# A nanobody against an Actinoplanes SH3b domain-containing protein

The target was an SH3b domain-containing protein from Actinoplanes, or possibly one domain of it: MAAAVFVVPDAALAAGNNSISGTTNTNGTARQGALRHKTDTSAIKVNLQNNISDGLCLEFRNASTGATIGKEVCWYRGETGAHIIANSAGKQDFYIVFWPEDYTTGNRDRDFSGIAYY

The starting nanobody, numbered sequentially rather than by an antibody scheme, was: QVQLQESGGGLVQAGGSLRLSCAASGSTFRIDNMGWYRQAPGKLRELVAAIRFRGKAGYADSVKGRFTISRDNAKNTVYLQMNSLKAEDTAVYYCNANQLPGGREYDYWGQGTQVTVSS

Structure prediction before any mutation:
């Protein structure tokens, strides 16, 4: 999209519909989401909208090599909002890997949801 | 396929210390989580401590302040330093590792090492 789109509606962001959701393991071990495709070199950001887990940590990993893309980010229990994973990252297939921030045994809800931008 | 080898268990007097080690071999991907579970006779296996690749650790309430987990990523080895041991710490201790290569989730267990705390 050309820069002319910026002048039309500054408040109307064309967010990609990259919903993320999951449930962390009670024993604190990592889980992995579905295969995803990054088709440009833009930033990677996650805006966590609901976090009722024992906190949440996640990272993006190259699907072929397992190498971390950008950095690991974490939210404490009940915390939401945006974190930047990478200011730029190349085209690649990847998985989102996640686990609870607090490893203590939990009998609480471990669900989260949000939007990933990539 | 990852194989886990525990060591360092044994008999110790209450108030004493032991250090457990668990070496992982056969891995071509990093090991995301490593940890220790224990099981006493007639009880369910319970989490003792876990540590992720970047060093964030978690502990069961019953061992906080007495046990310390650490890992050496160059050796794919996890350690459990157990101080101020009590009779209720008597159990078989199992090493656990979790790995996520290529879209798959793998969970590995050692064969266990006995820790016995005498009064």
């Amino acid at each position: 999209m050309a820069a002319a789109v910026f002048v039309v509606p500054d408040a109307a962001l064309a967010a990609g519909n990259n919903s993320i959701s999951g449930t962390t393991n009670t024993n604190g071990t990592a889980r992995q989401g579905a295969l995803r495709h990054k088709t440009d070199t833009s930033a990677i950001k996650v805006n966590l909208q609901n976090n009722i887990s024992d906190g949440l940590c996640l990272e993006f990993r190259n699907a072929s090599t397992g190498a971390t893309i950008g950095k690991e980010v974490c939210w404490y229990r009940g915390e939401t909002g945006a974190h930047i994973i990478a200011n730029s990252a190349g085209k690649q297939d990847f998985y989102i890997v996640f686990w609870p921030e607090d490893y203590t045994t939990g009998n609480r809800d471990r669900d989260f949801s949000g939007i990933a931008y990539y | 396929q990852v194989q886990l080898q525990e060591s360092g268990g044994g008999l110790v007097q209450a108030g004493g210390s032991l250090r457990l080690s668990c070496a992982a071999s056969g891995s071509t991907f990093r090991i995301d989580n490593m940890g220790w579970y224990r099981q006493a006779p007639g009880k369910l296996r319970e989490l003792v401590a876990a540590i992720r690749f970047r060093g964030k650790a978690g502990y069961a309430d019953s061992v906080k302040g007495r046990f310390t987990i650490s890992r050496d990523n160059a050796k794919n080895t996890v350690y459990l330093q157990m101080n101020s041991l009590k009779a209720e710490d008597t159990a078989v201790y199992y090493c656990n590792a979790n790995q996520l290569p290529g879209g798959r989730e793998y969970d590995y267990w050692g064969q266990g090492t006995q820790v016995t705390v005498s009064s």

All structures and rankings here were computed rather than measured, so every statement about binding is a prediction.

## CDR2 and the target loop around Tyr103

The first trial, G58W, put tryptophan in place of the binder's Gly58, a CDR2 residue that only grazed target Tyr103. The variant ranked worse than the starting design and was set aside. It could not be placed reliably on the target, so crowding by the large ring was only a possible explanation.

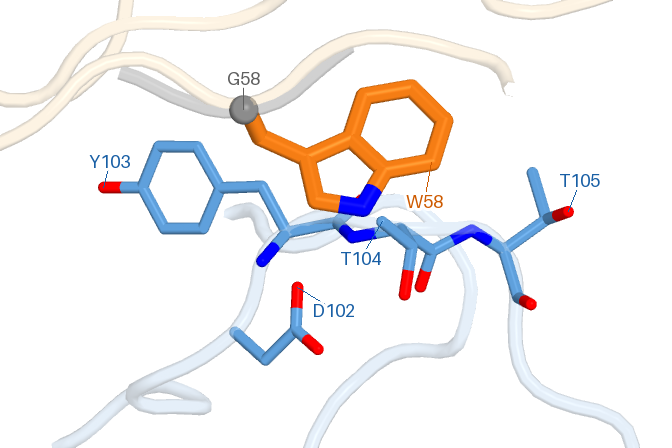
G58W laid onto the earlier pose, with the old residue gray, the new one orange, and target Asp102, Tyr103, Thr104 and Thr105 blue. Each close-up shows one of several predicted models, with close polar atoms joined by dashes; the text goes by what most predictions agree on, which may be fewer bonds.

Next, K56L replaced the binder's Lys56, which formed a salt bridge with target Glu101. This ranked far worse, leaving the starting sequence as the working design. No trustworthy pose emerged; in this setting, leucine may have given up the charge pair without finding anything to replace it.

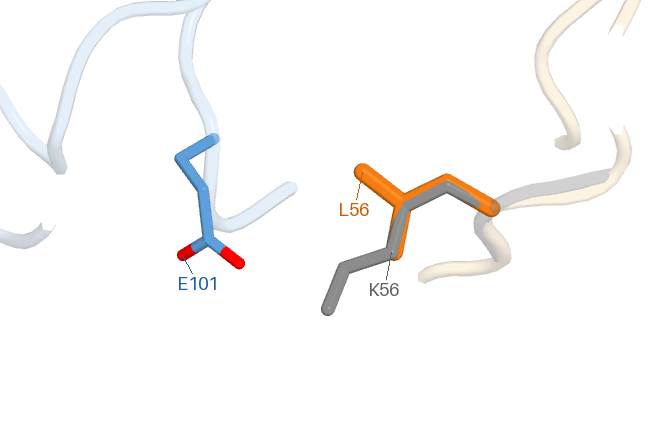
K56L laid onto the earlier pose, beside target Glu101.

R52N shortened the binder's Arg52, which paired with target Glu72 and lay against target Trp99 and Tyr103. The mutation ranked better and entered the working design. Asn52 hydrogen-bonded to the backbone of target Gly28, and contacts shifted around it: binder Asn33, Leu47 and Arg54 now rested on target Ala30, Asn27 and Trp99, respectively. Binder Asp32 also escaped its like-charge encounter with target Glu59, although binder Asn33 lost its hydrogen bond to target Tyr103 and binder Lys56 its salt bridge. The smaller side chain probably let the surfaces settle into a fit worth more than the lost charge pairs.

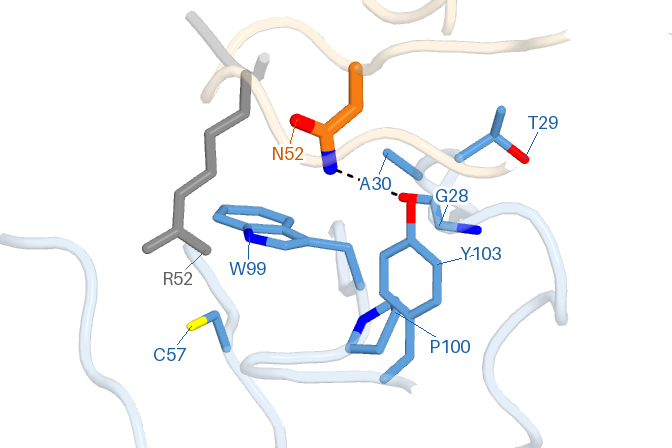
R52N among target Gly28, Thr29, Ala30, Trp99 and Tyr103.

G58W was then tried with Asn52 present, where the backbone of binder Gly58 hydrogen-bonded to target Tyr103. It ranked lower and was dropped. Trp58 lay against target Asn27 and Tyr103 and hydrogen-bonded to the latter, but binder Gly103 lost its backbone bond to target Gln32. Making room for the ring may have disturbed the fit elsewhere.

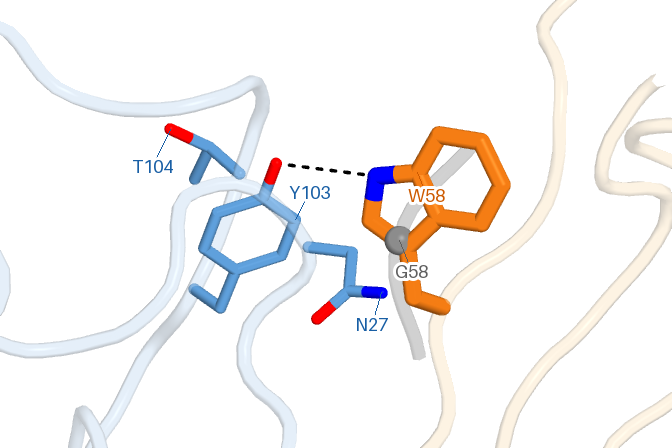
G58W with target Asn27, Tyr103 and Thr104.

## CDR1 near target Glu59, and CDR3 near target Gln32

In CDR1, R30I replaced the binder's Arg30, which formed a salt bridge with target Glu59 while pressing against the similarly charged target Arg61. The ranking hardly moved, and arginine stayed. Ile30 made no lasting contact, binder Phe53 gained contacts with target Ala30 and Glu59, and CDR3 lost backbone bonds to target Gln32. Removing an attraction and a repulsion together may have left the balance unchanged.

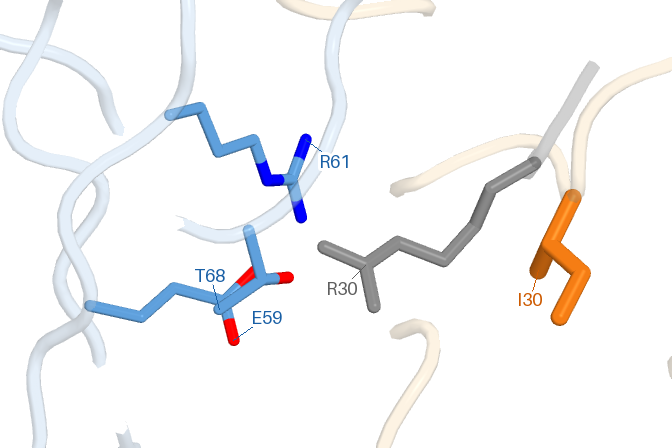
R30I with target Glu59, Arg61 and Thr68.

P101I changed the binder's Pro101, a CDR3 residue that just brushed target Tyr95. This variant ranked far higher and became the working design. Ile101 itself only skimmed target Gln32 and Tyr95, so its own contacts did not explain the gain. Elsewhere, binder Asn52 came to rest on target Thr29, and binder Phe53 on target Trp99. Because proline's ring restricts the backbone, replacing it may have freed CDR3 to let the nanobody sit better.

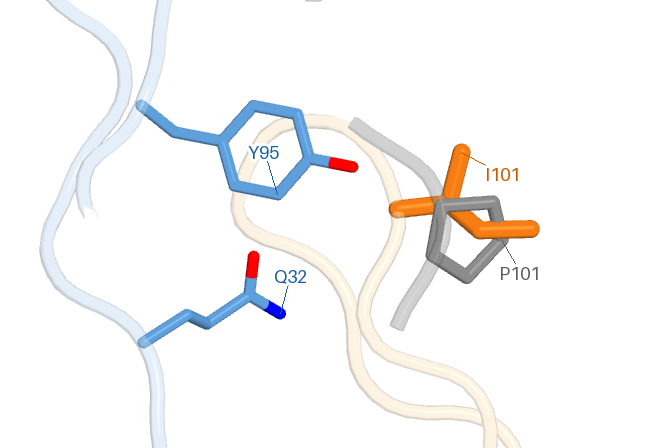
P101I beside target Gln32 and Tyr95.

R104G removed the side chain of the binder's Arg104, whose backbone hydrogen-bonded to target Gln32. It ranked about the same and was not kept. Gly104 made the same bond, suggesting that the arginine side chain contributed little. Nearby, binder Gly103 lost its own bond to that glutamine, while binder Leu100 reached target Val97.

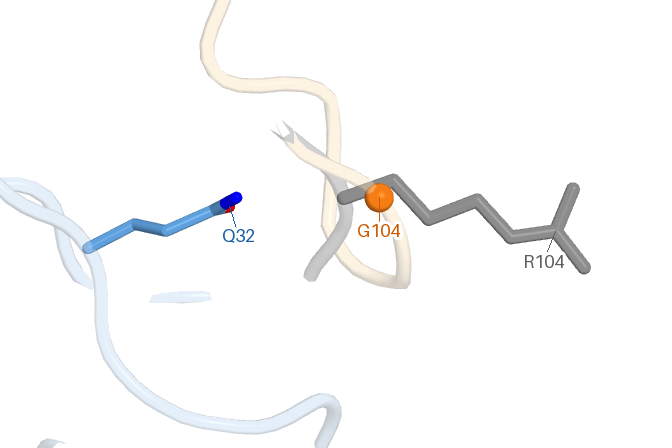
R104G beside target Gln32.

## CDR2 beside target Glu101

K56L was tried on the working design that now held Asn52 and Ile101. Here the binder's Lys56 hydrogen-bonded to the backbone of target Glu101. The variant ranked better, and the mutation was carried forward. Leu56 nestled against target Gly28, Pro100 and Tyr103, where the proline and tyrosine rings offered a surface suited to a nonpolar side chain. The same mutation had ranked far worse in the starting design. A likely difference was that the lysine's salt bridge had already gone with R52N, making it cheaper to replace. A mutation's value can thus depend on the sequence around it.

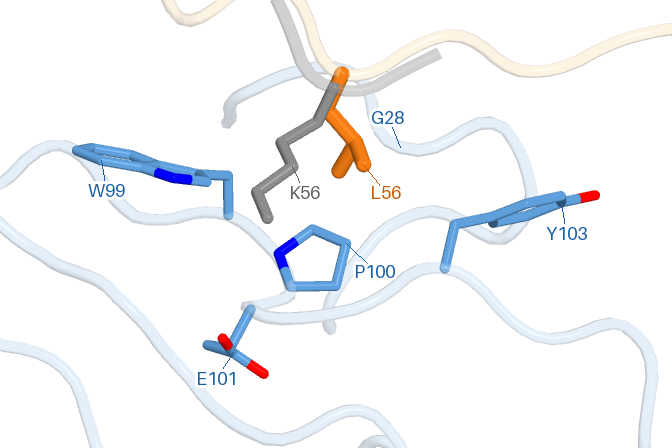
K56L among target Gly28, Trp99, Pro100, Glu101 and Tyr103.

## Around target Ala30 and Gln32

L100I exchanged the binder's Leu100 for its isomer. This CDR3 leucine lay across target Ala30, Arg31 and Gln32, with a backbone hydrogen bond to target Tyr95. Isoleucine ranked far worse and was discarded. It kept those contacts and added packing against target Tyr95 and Val97, although binder Arg104 lost its backbone bond to target Gln32. The contacts hardly explained so large a drop; branching closer to the backbone may have strained the loop.

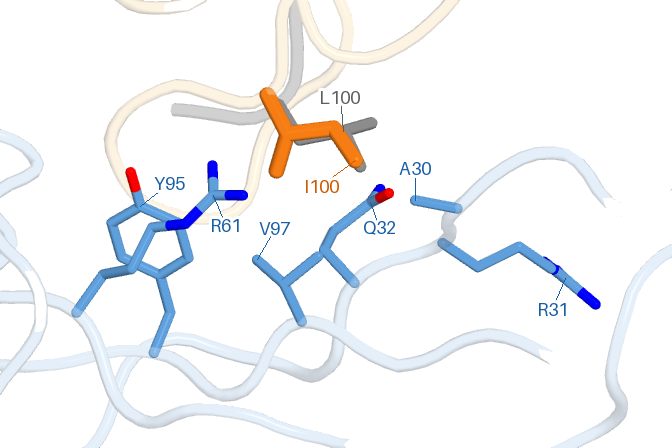
L100I with target Ala30, Arg31, Gln32, Tyr95 and Val97.

N33Q lengthened the binder's Asn33 by one methylene group. This CDR1 asparagine sat against target Thr29 and Ala30 and hydrogen-bonded to the alanine's backbone. The result ranked far lower, so Asn33 remained. No dependable pose was found. Hydrogen bonds are sensitive to distance and angle, and the longer amide plausibly overshot its partner.

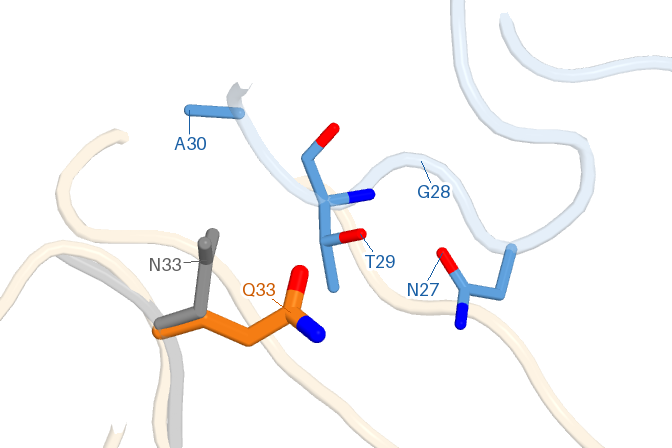
N33Q laid onto the earlier pose, with target Asn27, Gly28, Thr29 and Ala30.

I101L altered the binder's Ile101, which lightly touched target Gln32 and Tyr95. The two designs ranked about level, and isoleucine was retained. The backbones of binder Leu101 and Gly102 gained hydrogen bonds to target Gln32, apparently with little net benefit.

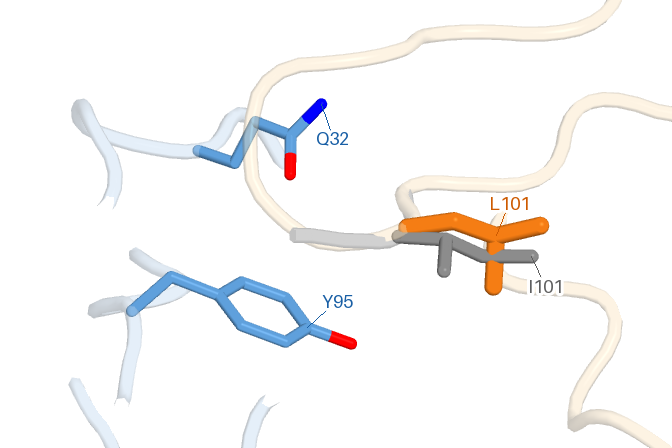
I101L beside target Gln32 and Tyr95.

I101V trimmed the same isoleucine, with its glancing contacts, by one carbon. The ranking was essentially unchanged, and the working design stood. Val101 likewise only brushed target Gln32 and Tyr95. With isoleucine, leucine and valine ranking alike, the earlier gain probably owed more to losing proline than to any exact side-chain shape.

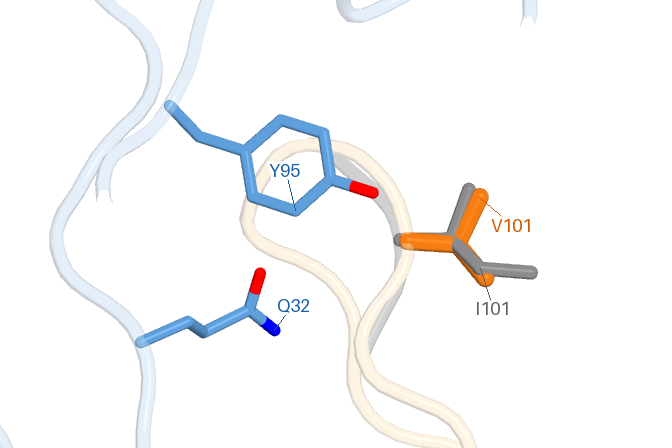
I101V beside target Gln32 and Tyr95.

## Nonpolar side chains across the CDRs

F29Q put a polar amide in place of the binder's Phe29, a CDR1 ring resting on target Thr65 and Gly66. It ranked neither clearly higher nor lower and was not adopted. Gln29 made only faint contact with target Ser64, Thr65 and Gly66, suggesting that packing on this loop mattered little.

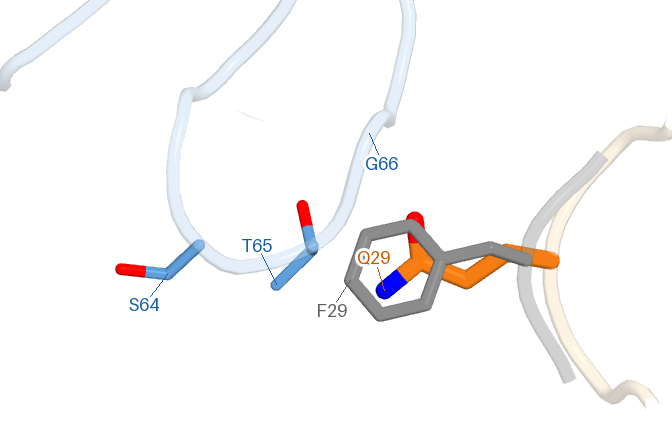
F29Q with target Ser64, Thr65 and Gly66.

L56I moved the branch point of the binder's Leu56, which lay against target Gly28, Pro100 and Tyr103. The variant roughly tied with the working design, which kept leucine. Ile56 lost the proline contact but still met the glycine and tyrosine, so this patch seemed to accept more than one nonpolar shape.

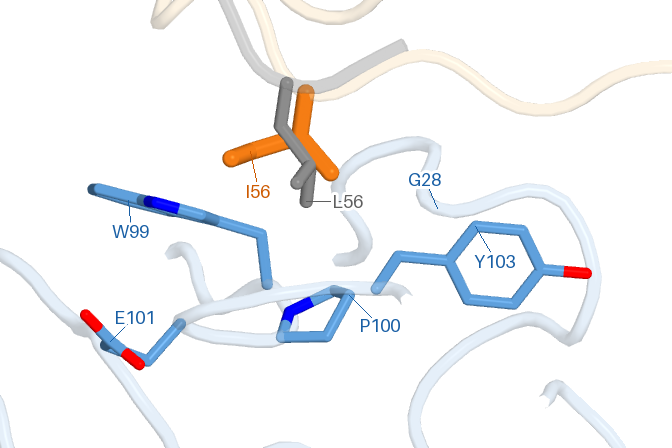
L56I among target Gly28, Trp99, Pro100, Glu101 and Tyr103.

L100H introduced histidine where the binder's Leu100 covered target Ala30, Arg31 and Gln32. It ranked far worse and was rejected. The variant had no reliable pose, but together with the isoleucine result it suggested a site sensitive to leucine's particular shape, which a flat, more polar ring could not mimic.

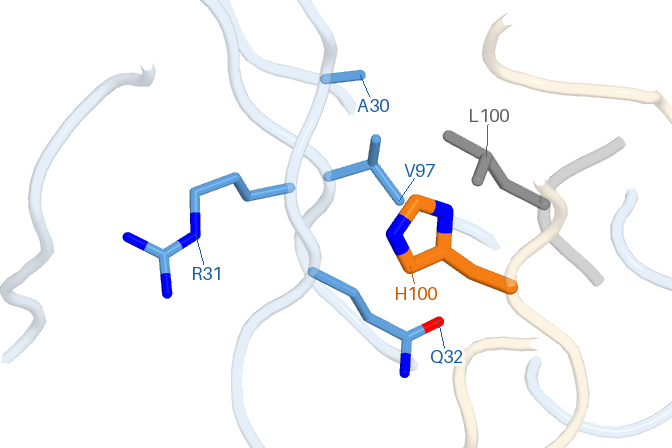
L100H laid onto the earlier pose, with target Ala30, Arg31, Gln32 and Val97.

L56D placed a carboxylate where the binder's Leu56 met target Gly28, Pro100 and Tyr103. Aspartate ranked far lower, and leucine stayed. The complex could not be modelled with confidence. Stripping water from a charge against this largely nonpolar patch would probably be costly, and nearby target Glu101 may have added repulsion.

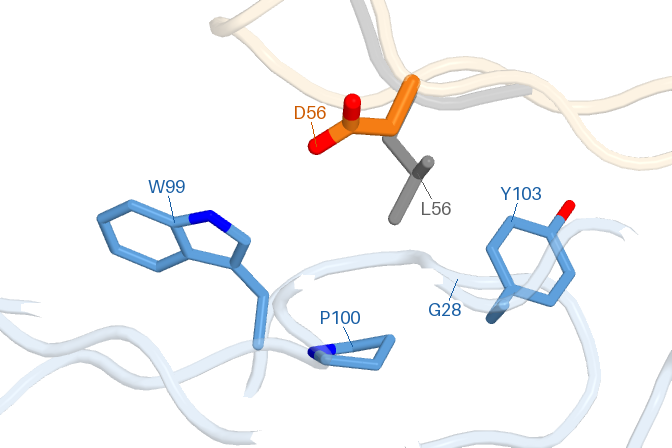
L56D laid onto the earlier pose, with target Gly28, Trp99, Pro100 and Tyr103.

## The whole interface

The best design carried R52N, K56L and P101I. It ranked far better than the start, and its interface was predicted with confidence.

Its sequence was: QVQLQESGGGLVQAGGSLRLSCAASGSTFRIDNMGWYRQAPGKLRELVAAINFRGLAGYADSVKGRFTISRDNAKNTVYLQMNSLKAEDTAVYYCNANQLIGGREYDYWGQGTQVTVSS

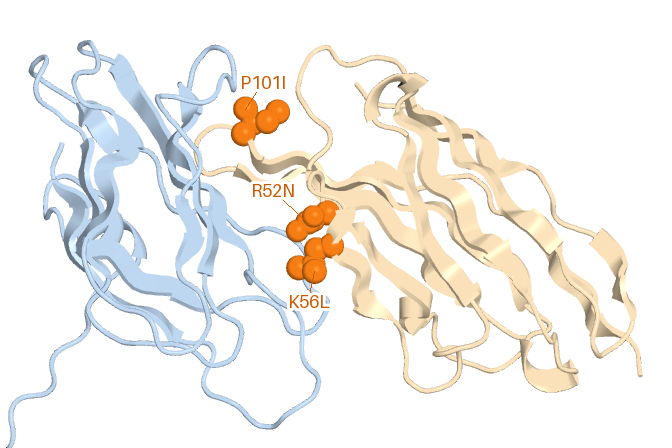
The whole final complex, with the target pale blue, the binder pale orange, and the side chains changed by R52N, K56L and P101I as orange spheres.

The predictions favored a close fit along the target loop from Gly28 to Gln32. On the binder, that meant leucine at 100 and short amides at 33 and 52 that hydrogen-bonded to the target backbone. They also favored an aliphatic residue over proline at 101 and, once Asn52 and Ile101 were present, leucine or isoleucine at 56 against target Tyr103.

Binder Phe53 packed against target Ala30 and Trp99, while binder Asp32 and Arg54 paired with target Arg61 and Glu72, though no trial tested these positions. Binder positions 29, 30 and 104 each tolerated the one substitution tried. The changes to avoid, by these predictions, were tryptophan at 58, aspartate at 56, a longer amide at 33, and isoleucine or histidine at 100.